Nanobody substitutions against an Agrococcus Aha1-like domain

The nanobody covered a helix and the neighbouring strands and loops of its target, the Activator of Hsp90 ATPase homologue 1/2-like C-terminal domain-containing protein from Agrococcus. This surface mixed aromatic and aliphatic side chains with several acidic ones. All structures and binding effects here were computed, not measured.

Target sequence: MPEFENPPATVDVPGVRVTRIVAVDADRGTVWRCLTEPELLARWLGDIAAFPDGVVAGATGRFAWTGEVVLAARIRELEPGSRFVFDWAEGILSDKASTVEMTLRDVDGQTQVHLVESGFPLEGDDASKRESLRALAAGWTVELDELVDLAEHLESASS

Starting nanobody: QVQLQESGGGLVQAGGSLRLSCTASGRTSRIYSMGWFRQAPGKDREFVAAIILSIGITDNAGSVKGRFTISRDNAKNTVYLQMNSLKPEDTAVYYCAADRNFYGRFSDNPAYWGQGTQVTVSS

Predicted complex (target, then binder):
């Protein structure tokens, strides 16, 4: 086995949730920058992350993938170095938004990122919902692996 | 960073079958999905099929559902497009495409493209 490998995201079909926990070999401050600086956000979550009024609680913004899908976002909670929660939805924010929660903890000399996305407005039968959640979980597996790589790169460059 | 190489194109009679292959090389660890687009003369490029590499979930354009099947062999970094019941309107250059994650979705404008392979369906 290589040094501890982060497990993939998992789904909770009854709870309509996707969860991923990753260990990052970087300081919590470095990881926090990757979550809250729009130019760093855009290197692992979308191609564009824009918050015109800054990344602060209550601020609105957007994530975009190269002129295709645009998700409107609103920051619900922001506790520096610790917790970042936002709602997002394709088009406009509505009761159809899902919520992304990211919590940081120091664990055994690493930073643990605990991500949960929930509240998806999924439609269809149970099989269709399960497939949608599995696709989203596969997506978060890739995105958080990108976050890990970015944060560890920034950490080694600053040393 | 990622190179895509198509193979398997050619001339086939209507009603026939053809199998396209696309092999990825280079920095492939971050590829979320691979798929196929096609462009007929005088038309815009259109989506054909895509697959999420890690979990095998697929999507097909309505015009090819039931006739084309996309599959993968992750050990070979290869995806396949099995094309059955071919029609003259399937004639096009078929492009392999690959993308990094698009929020659990397939992109209409993937990051990586092959050079294309010609498929010609004669009547």

Numbering runs sequentially along each chain, not by an antibody scheme. At the start, the binder's Tyr32, Ile52, Ile55 and Ile57 lay along the target helix from Glu131 to Gly139. Binder Arg30, in CDR1, formed salt bridges with target Glu146 and Asp149, while CDR3 reached target Glu68 and the strands.

Round 1. With serine in place of Arg100 and arginine in place of Tyr103, both in CDR3, the binder was predicted to bind far more tightly. Tyr103 had packed against target Leu71, Trp88, Glu117 and Leu136, hydrogen-bonding to Trp88 and Glu117. Arg103 lay against target Trp65, Leu71 and Trp88 and formed a salt bridge with Glu117, plausibly suiting a greasy site with an acid at its edge. Position 100 only grazed the target before and after. Binder Ser29 gained a hydrogen bond to target Glu146, and binder Arg30 reached target Trp44 and Gly46. Neither substitution could be credited alone; both were kept.

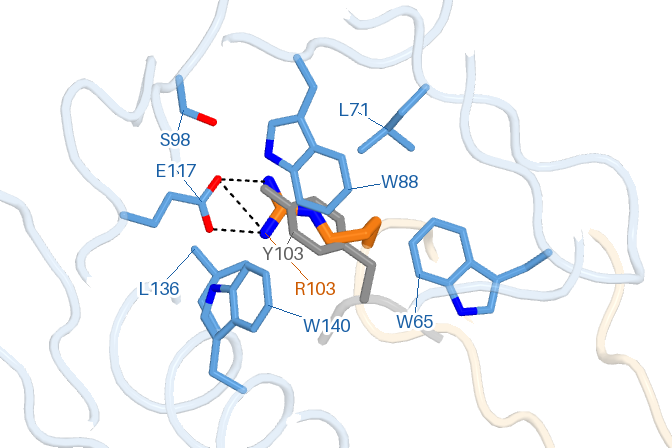
Arginine in place of Tyr103, with the old side chain gray, the new one orange, and target residues including Trp65, Leu71, Trp88 and Glu117 blue. Each close-up shows one of several predicted models, with close polar atoms joined by dashes; the text counts only contacts that most of the models share.

Round 2. Histidine in place of Asp99, in CDR3, compromised predicted affinity. The aspartate had brushed target Thr66, and the histidine made no lasting contact. So small a change hardly explained the loss. Asp99 stayed.

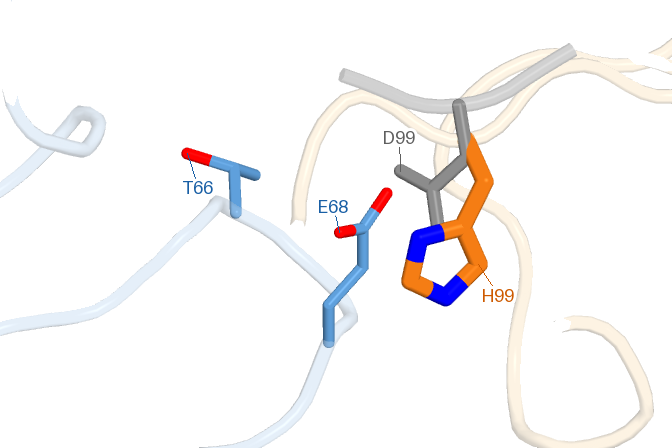
Histidine in place of Asp99, with target Thr66 and Glu68.

Round 3. In terms of predicted binding, asparagine in place of Ser54, in CDR2, was an improvement over the running best. Serine had scarcely reached target Ala138; asparagine packed against it and hydrogen-bonded to its backbone. The longer amide probably spanned a gap to the helix, and it was carried forward.

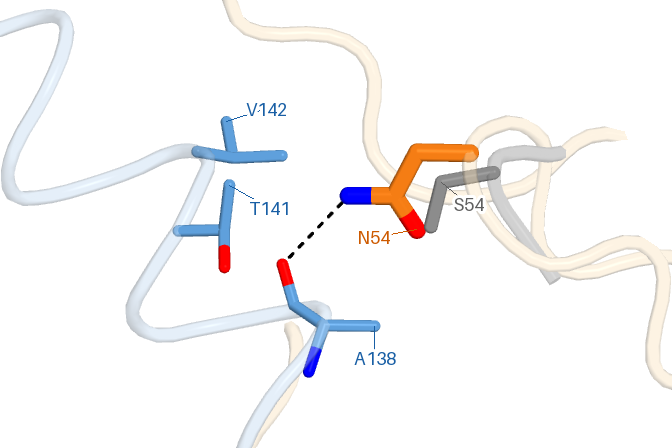
Asparagine in place of Ser54, with target Ala138, Thr141 and Val142.

Round 4. After histidine was put in place of Asp99, now alongside Asn54, predicted affinity was much lower. Both residues merely skimmed target Thr66, so the contacts offered no explanation. The substitution was dropped.

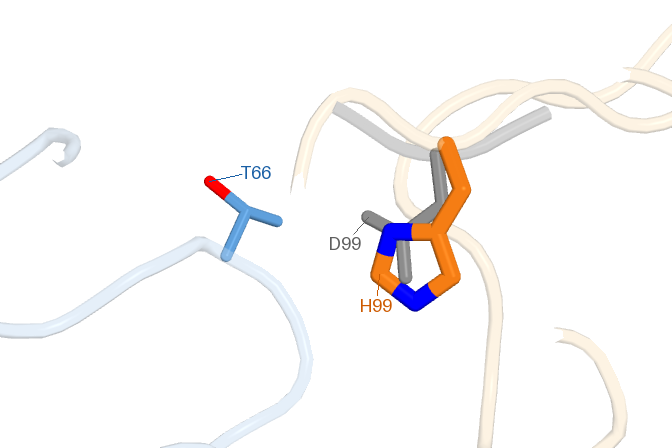
Histidine in place of Asp99, with target Thr66.

Round 5. With tyrosine in place of Ile55 in CDR2 and tryptophan in place of Gly104 in CDR3, the modelled binder appeared to bind far less tightly. Ile55 had rested on target Arg134 and Ala138, and Gly104 had lightly touched target Val69. The variant could not be placed reliably on the target. Either ring may have been too bulky, and neither was kept.

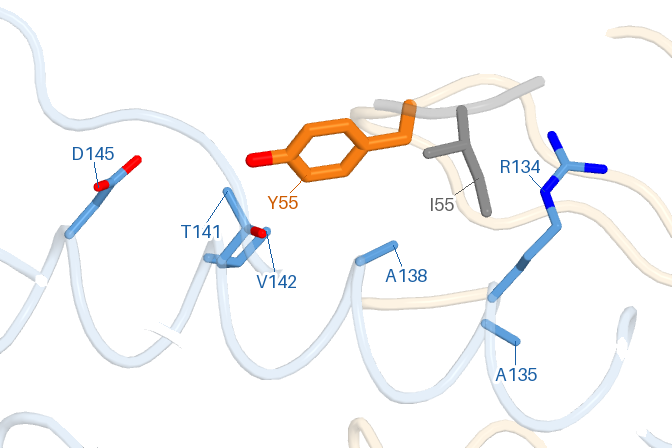
Tyrosine in place of Ile55, with target residues including Arg134, Ala135 and Ala138.

Round 6. Glutamine in place of Ile57, valine in place of Gly104 and serine in place of Asn109 together boosted predicted affinity. In CDR2, Ile57 had packed against target Glu131 and Arg134; glutamine kept the Glu131 contact and hydrogen-bonded to both its side chain and backbone, a sensible match for a charged stretch of helix. Val104 settled on target Val69, which glycine had hardly reached. Ser109 lost the asparagine's packing on target Gly67 and only grazed Glu68, while binder Arg105 gained packing on target Ala135. All three were carried forward, their individual shares unknown.

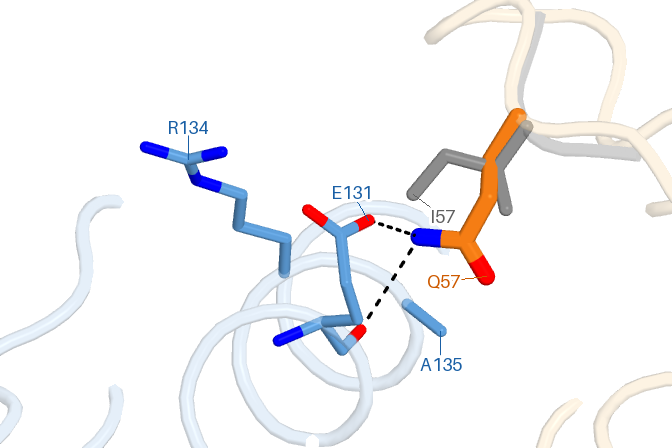
Glutamine in place of Ile57, with target Glu131, Arg134 and Ala135.

Round 7. In terms of computed binding, histidine in place of Asp99 was a step backward from the new running best. Asp99 had no steady target contact, and histidine just reached target Glu68. Binder Ser100 and Asn101 gained backbone hydrogen bonds to that glutamate, but binder Asn101, Arg105 and Ala111 lost their packing on target Val69, Ala135 and Thr66, respectively. This suggested that Asp99 mattered through the shape of CDR3, and it was retained.

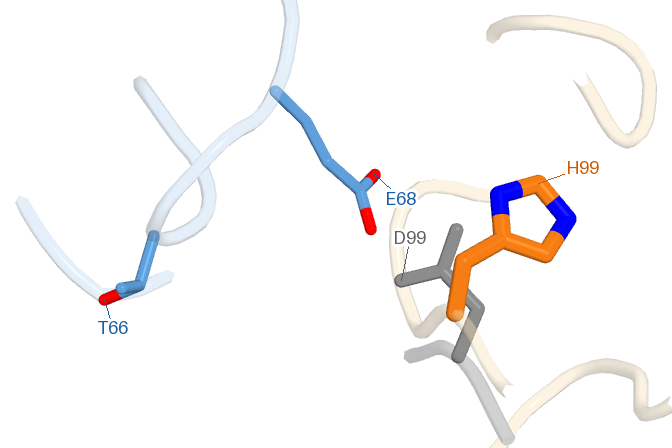
Histidine in place of Asp99, with target Thr66 and Glu68.

Round 8. After arginine went in place of Ser100 and aspartate in place of Asn101, predicted affinity was much lower. Ser100 had made a backbone hydrogen bond to target Trp65. Arginine instead packed on that ring, bonded to the backbone of target Gly46 and formed a salt bridge with target Asp47. Asn101 had packed on target Trp65 and Val69; aspartate kept only Trp65. Despite the new salt bridge, the pair was discarded.

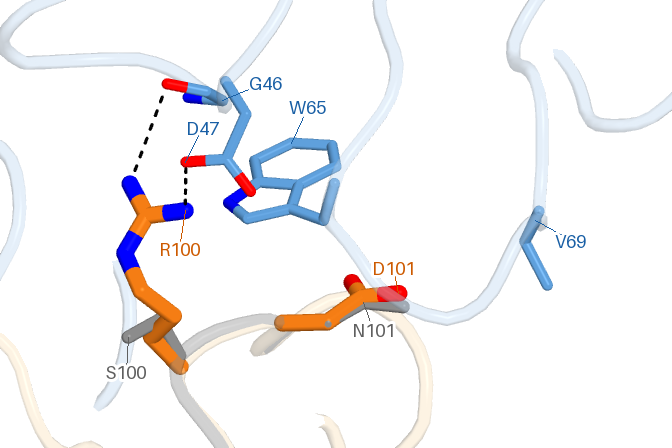
Arginine in place of Ser100 and aspartate in place of Asn101, with target Gly46, Asp47, Trp65 and Val69.

Round 9. With histidine in place of Asp99 and aspartate in place of Asn101, the binder was expected to bind far less tightly. His99 hydrogen-bonded to target Glu68, but Asp101 left target Val69 and sat close to that same glutamate, acid against acid. Binder Arg30, Arg105 and Ala111 also lost earlier packing contacts. The drop exceeded that of histidine alone in round 7, implicating Asp101. Neither was kept.

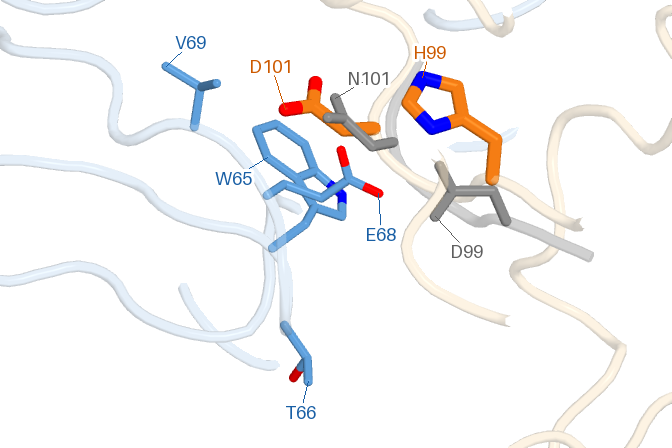
Aspartate in place of Asn101 and histidine in place of Asp99, with target Trp65, Thr66, Glu68 and Val69.

Round 10. Histidine in place of Asp99, arginine in place of Ser100 and aspartate in place of Asn101 severely compromised predicted affinity. His99 bonded to target Glu68 and Arg100 paired with target Asp47, but Asp101 again traded target Val69 for a position beside Glu68's like charge. Binder Arg103 also came off target Trp65. The added polar contacts apparently could not compensate, and the running best stood.

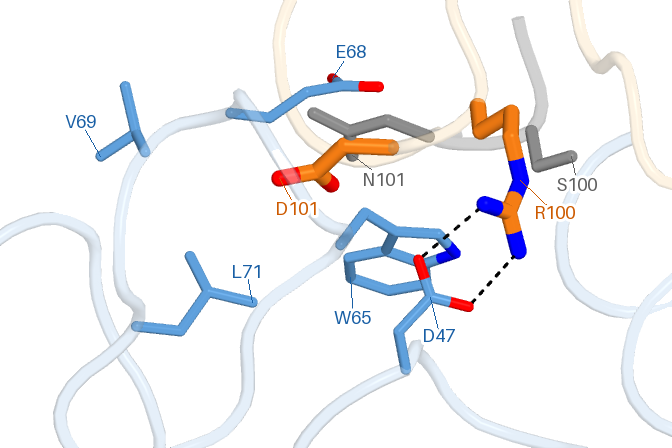
Aspartate in place of Asn101 and arginine in place of Ser100, with target residues including Asp47, Trp65 and Glu68.

Round 11. In terms of modelled binding, histidine in place of Asp99 with arginine in place of Ser100 fell short of the running best. Their links to target Glu68 and Asp47 formed again, but binder Ser29 lost its bond to target Glu146, and binder Asn101 and Arg103 lost packing on target Val69 and Trp65, respectively. The pair was dropped. Its loss was milder than in round 10, which differed only by Asp101.

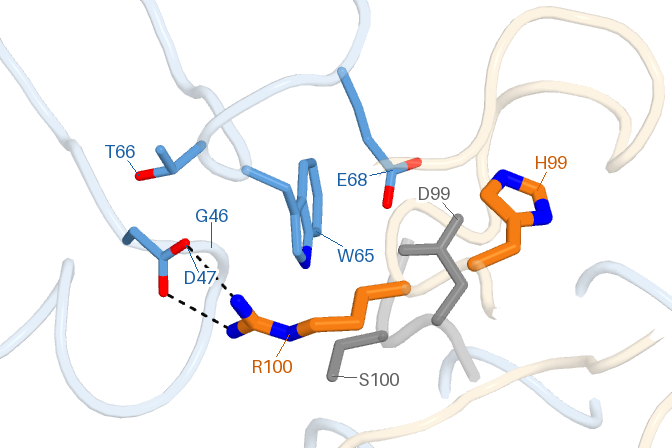
Arginine in place of Ser100 and histidine in place of Asp99, with target residues including Asp47, Trp65 and Glu68.

Round 12. After arginine was put in place of Ser100, aspartate in place of Asn101 and asparagine in place of Ser109, computed affinity was far lower. Arg100 paired with target Asp47, and binder Arg105 with target Glu131, while position 109 still only brushed target Glu68. Both Asp101 and binder Val104 were off target Val69, which may have outweighed the salt bridges. None was retained.

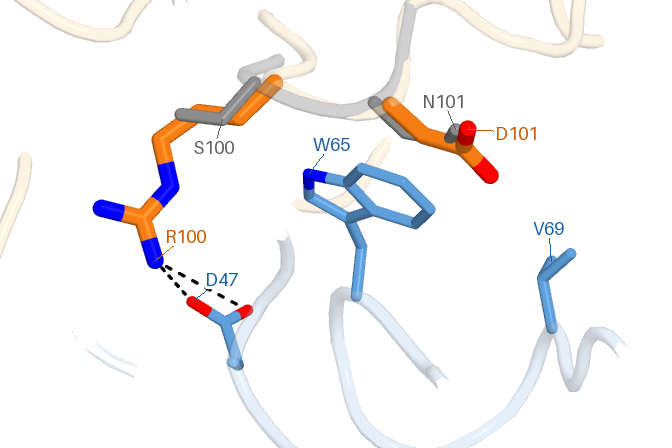
Aspartate in place of Asn101 and arginine in place of Ser100, with target Asp47, Trp65 and Val69.

Round 13. With histidine in place of Asp99, arginine in place of Ser100 and asparagine in place of Ser109, the binder was predicted to bind less tightly. His99 packed on target Glu68, Arg100 paired with target Asp47, and Asn109 skimmed target Gly67 and Glu68. Binder Asn101 exchanged packing on target Val69 for hydrogen bonds, and CDR1 lost contacts with target Glu146 and Trp44. The result resembled round 11, suggesting Asn109 changed little, and the set was dropped.

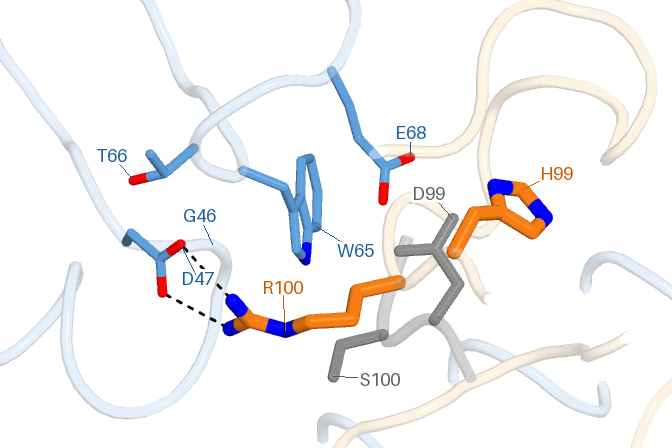
Arginine in place of Ser100 and histidine in place of Asp99, with target residues including Asp47, Trp65 and Glu68.

Round 14. Histidine in place of Asp99 with asparagine in place of Ser109 reduced predicted affinity. His99 found no steady partner, Asn109 grazed target Gly67 rather than Glu68, and binder Arg105 left target Ala135. The loss was comparable to that of histidine alone in round 7, and neither was kept.

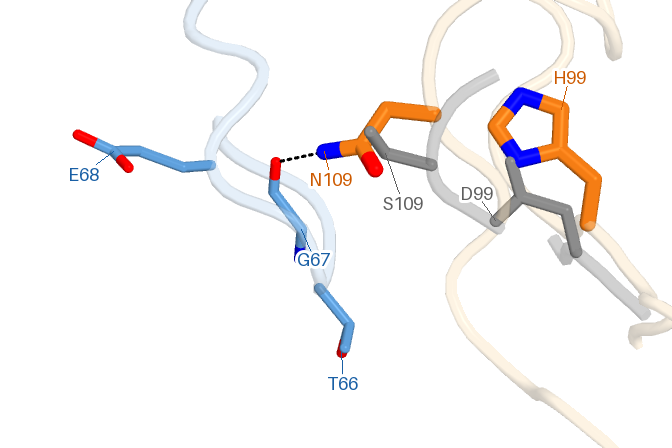
Asparagine in place of Ser109 and histidine in place of Asp99, with target Thr66, Gly67 and Glu68.

Round 15. In terms of predicted binding, aspartate in place of Asn101 with asparagine in place of Ser109 was a large step backward from the running best. Asp101 preserved the packing on target Trp65 and Val69, Asn109 brushed target Gly67, and binder Ile55 lost target Arg134. These modest changes did not explain so large a drop. Since every Asp101 variant had fared very poorly, the likelier cost was a negative charge held against hydrophobic residues on an acidic surface. Both were discarded.

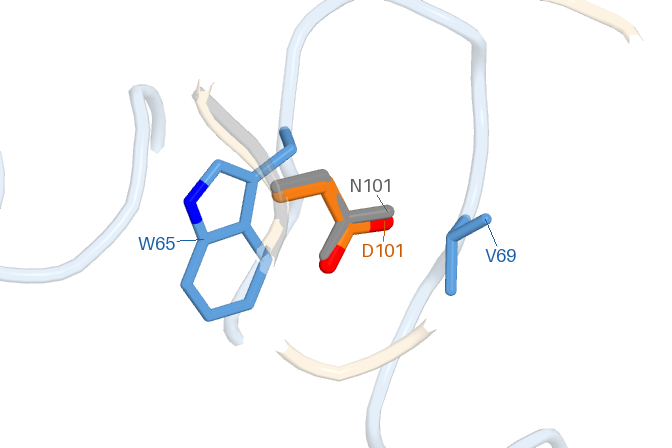
Aspartate in place of Asn101, with target Trp65 and Val69.

The best design overall came from round 6, carrying Asn54, Gln57, Ser100, Arg103, Val104 and Ser109. It was predicted to bind far better than the starting nanobody, with a confidently modelled interface.

Final nanobody: QVQLQESGGGLVQAGGSLRLSCTASGRTSRIYSMGWFRQAPGKDREFVAAIILNIGQTDNAGSVKGRFTISRDNAKNTVYLQMNSLKPEDTAVYYCAADSNFRVRFSDSPAYWGQGTQVTVSS

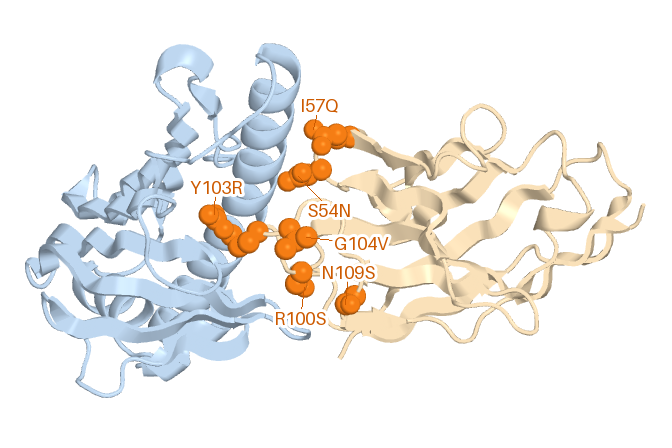
The whole final complex, with the target pale blue, the binder pale orange and the side chains that differ from the start as orange spheres.

Against this target, the predictions favored a CDR3 that covered the hydrophobic patch around target Trp65, Val69, Leu71 and Trp88. That meant a neutral asparagine at binder position 101, phenylalanine at 102 against target Trp65 and the helix, arginine at 103 reaching target Glu117, and a compact valine at 104, although the last two were introduced only with other substitutions. Along the helix, they favored binder amides at 54 and 57, bonding to target Ala138 and Glu131, beside the original Tyr32, Ile52 and Ile55. Binder Ser29 and Arg30 supplied polar partners for target Glu146 and Asp47.

The predictions disfavored aspartate at binder position 101 most consistently, along with histidine in place of Asp99 and the pairing of large aromatics at 55 and 104. Restoring Arg100 or Asn109 never rescued a variant, though neither was tested alone. Extra salt bridges and hydrogen bonds brought no predicted gain in variants that also gave up packing on target Val69.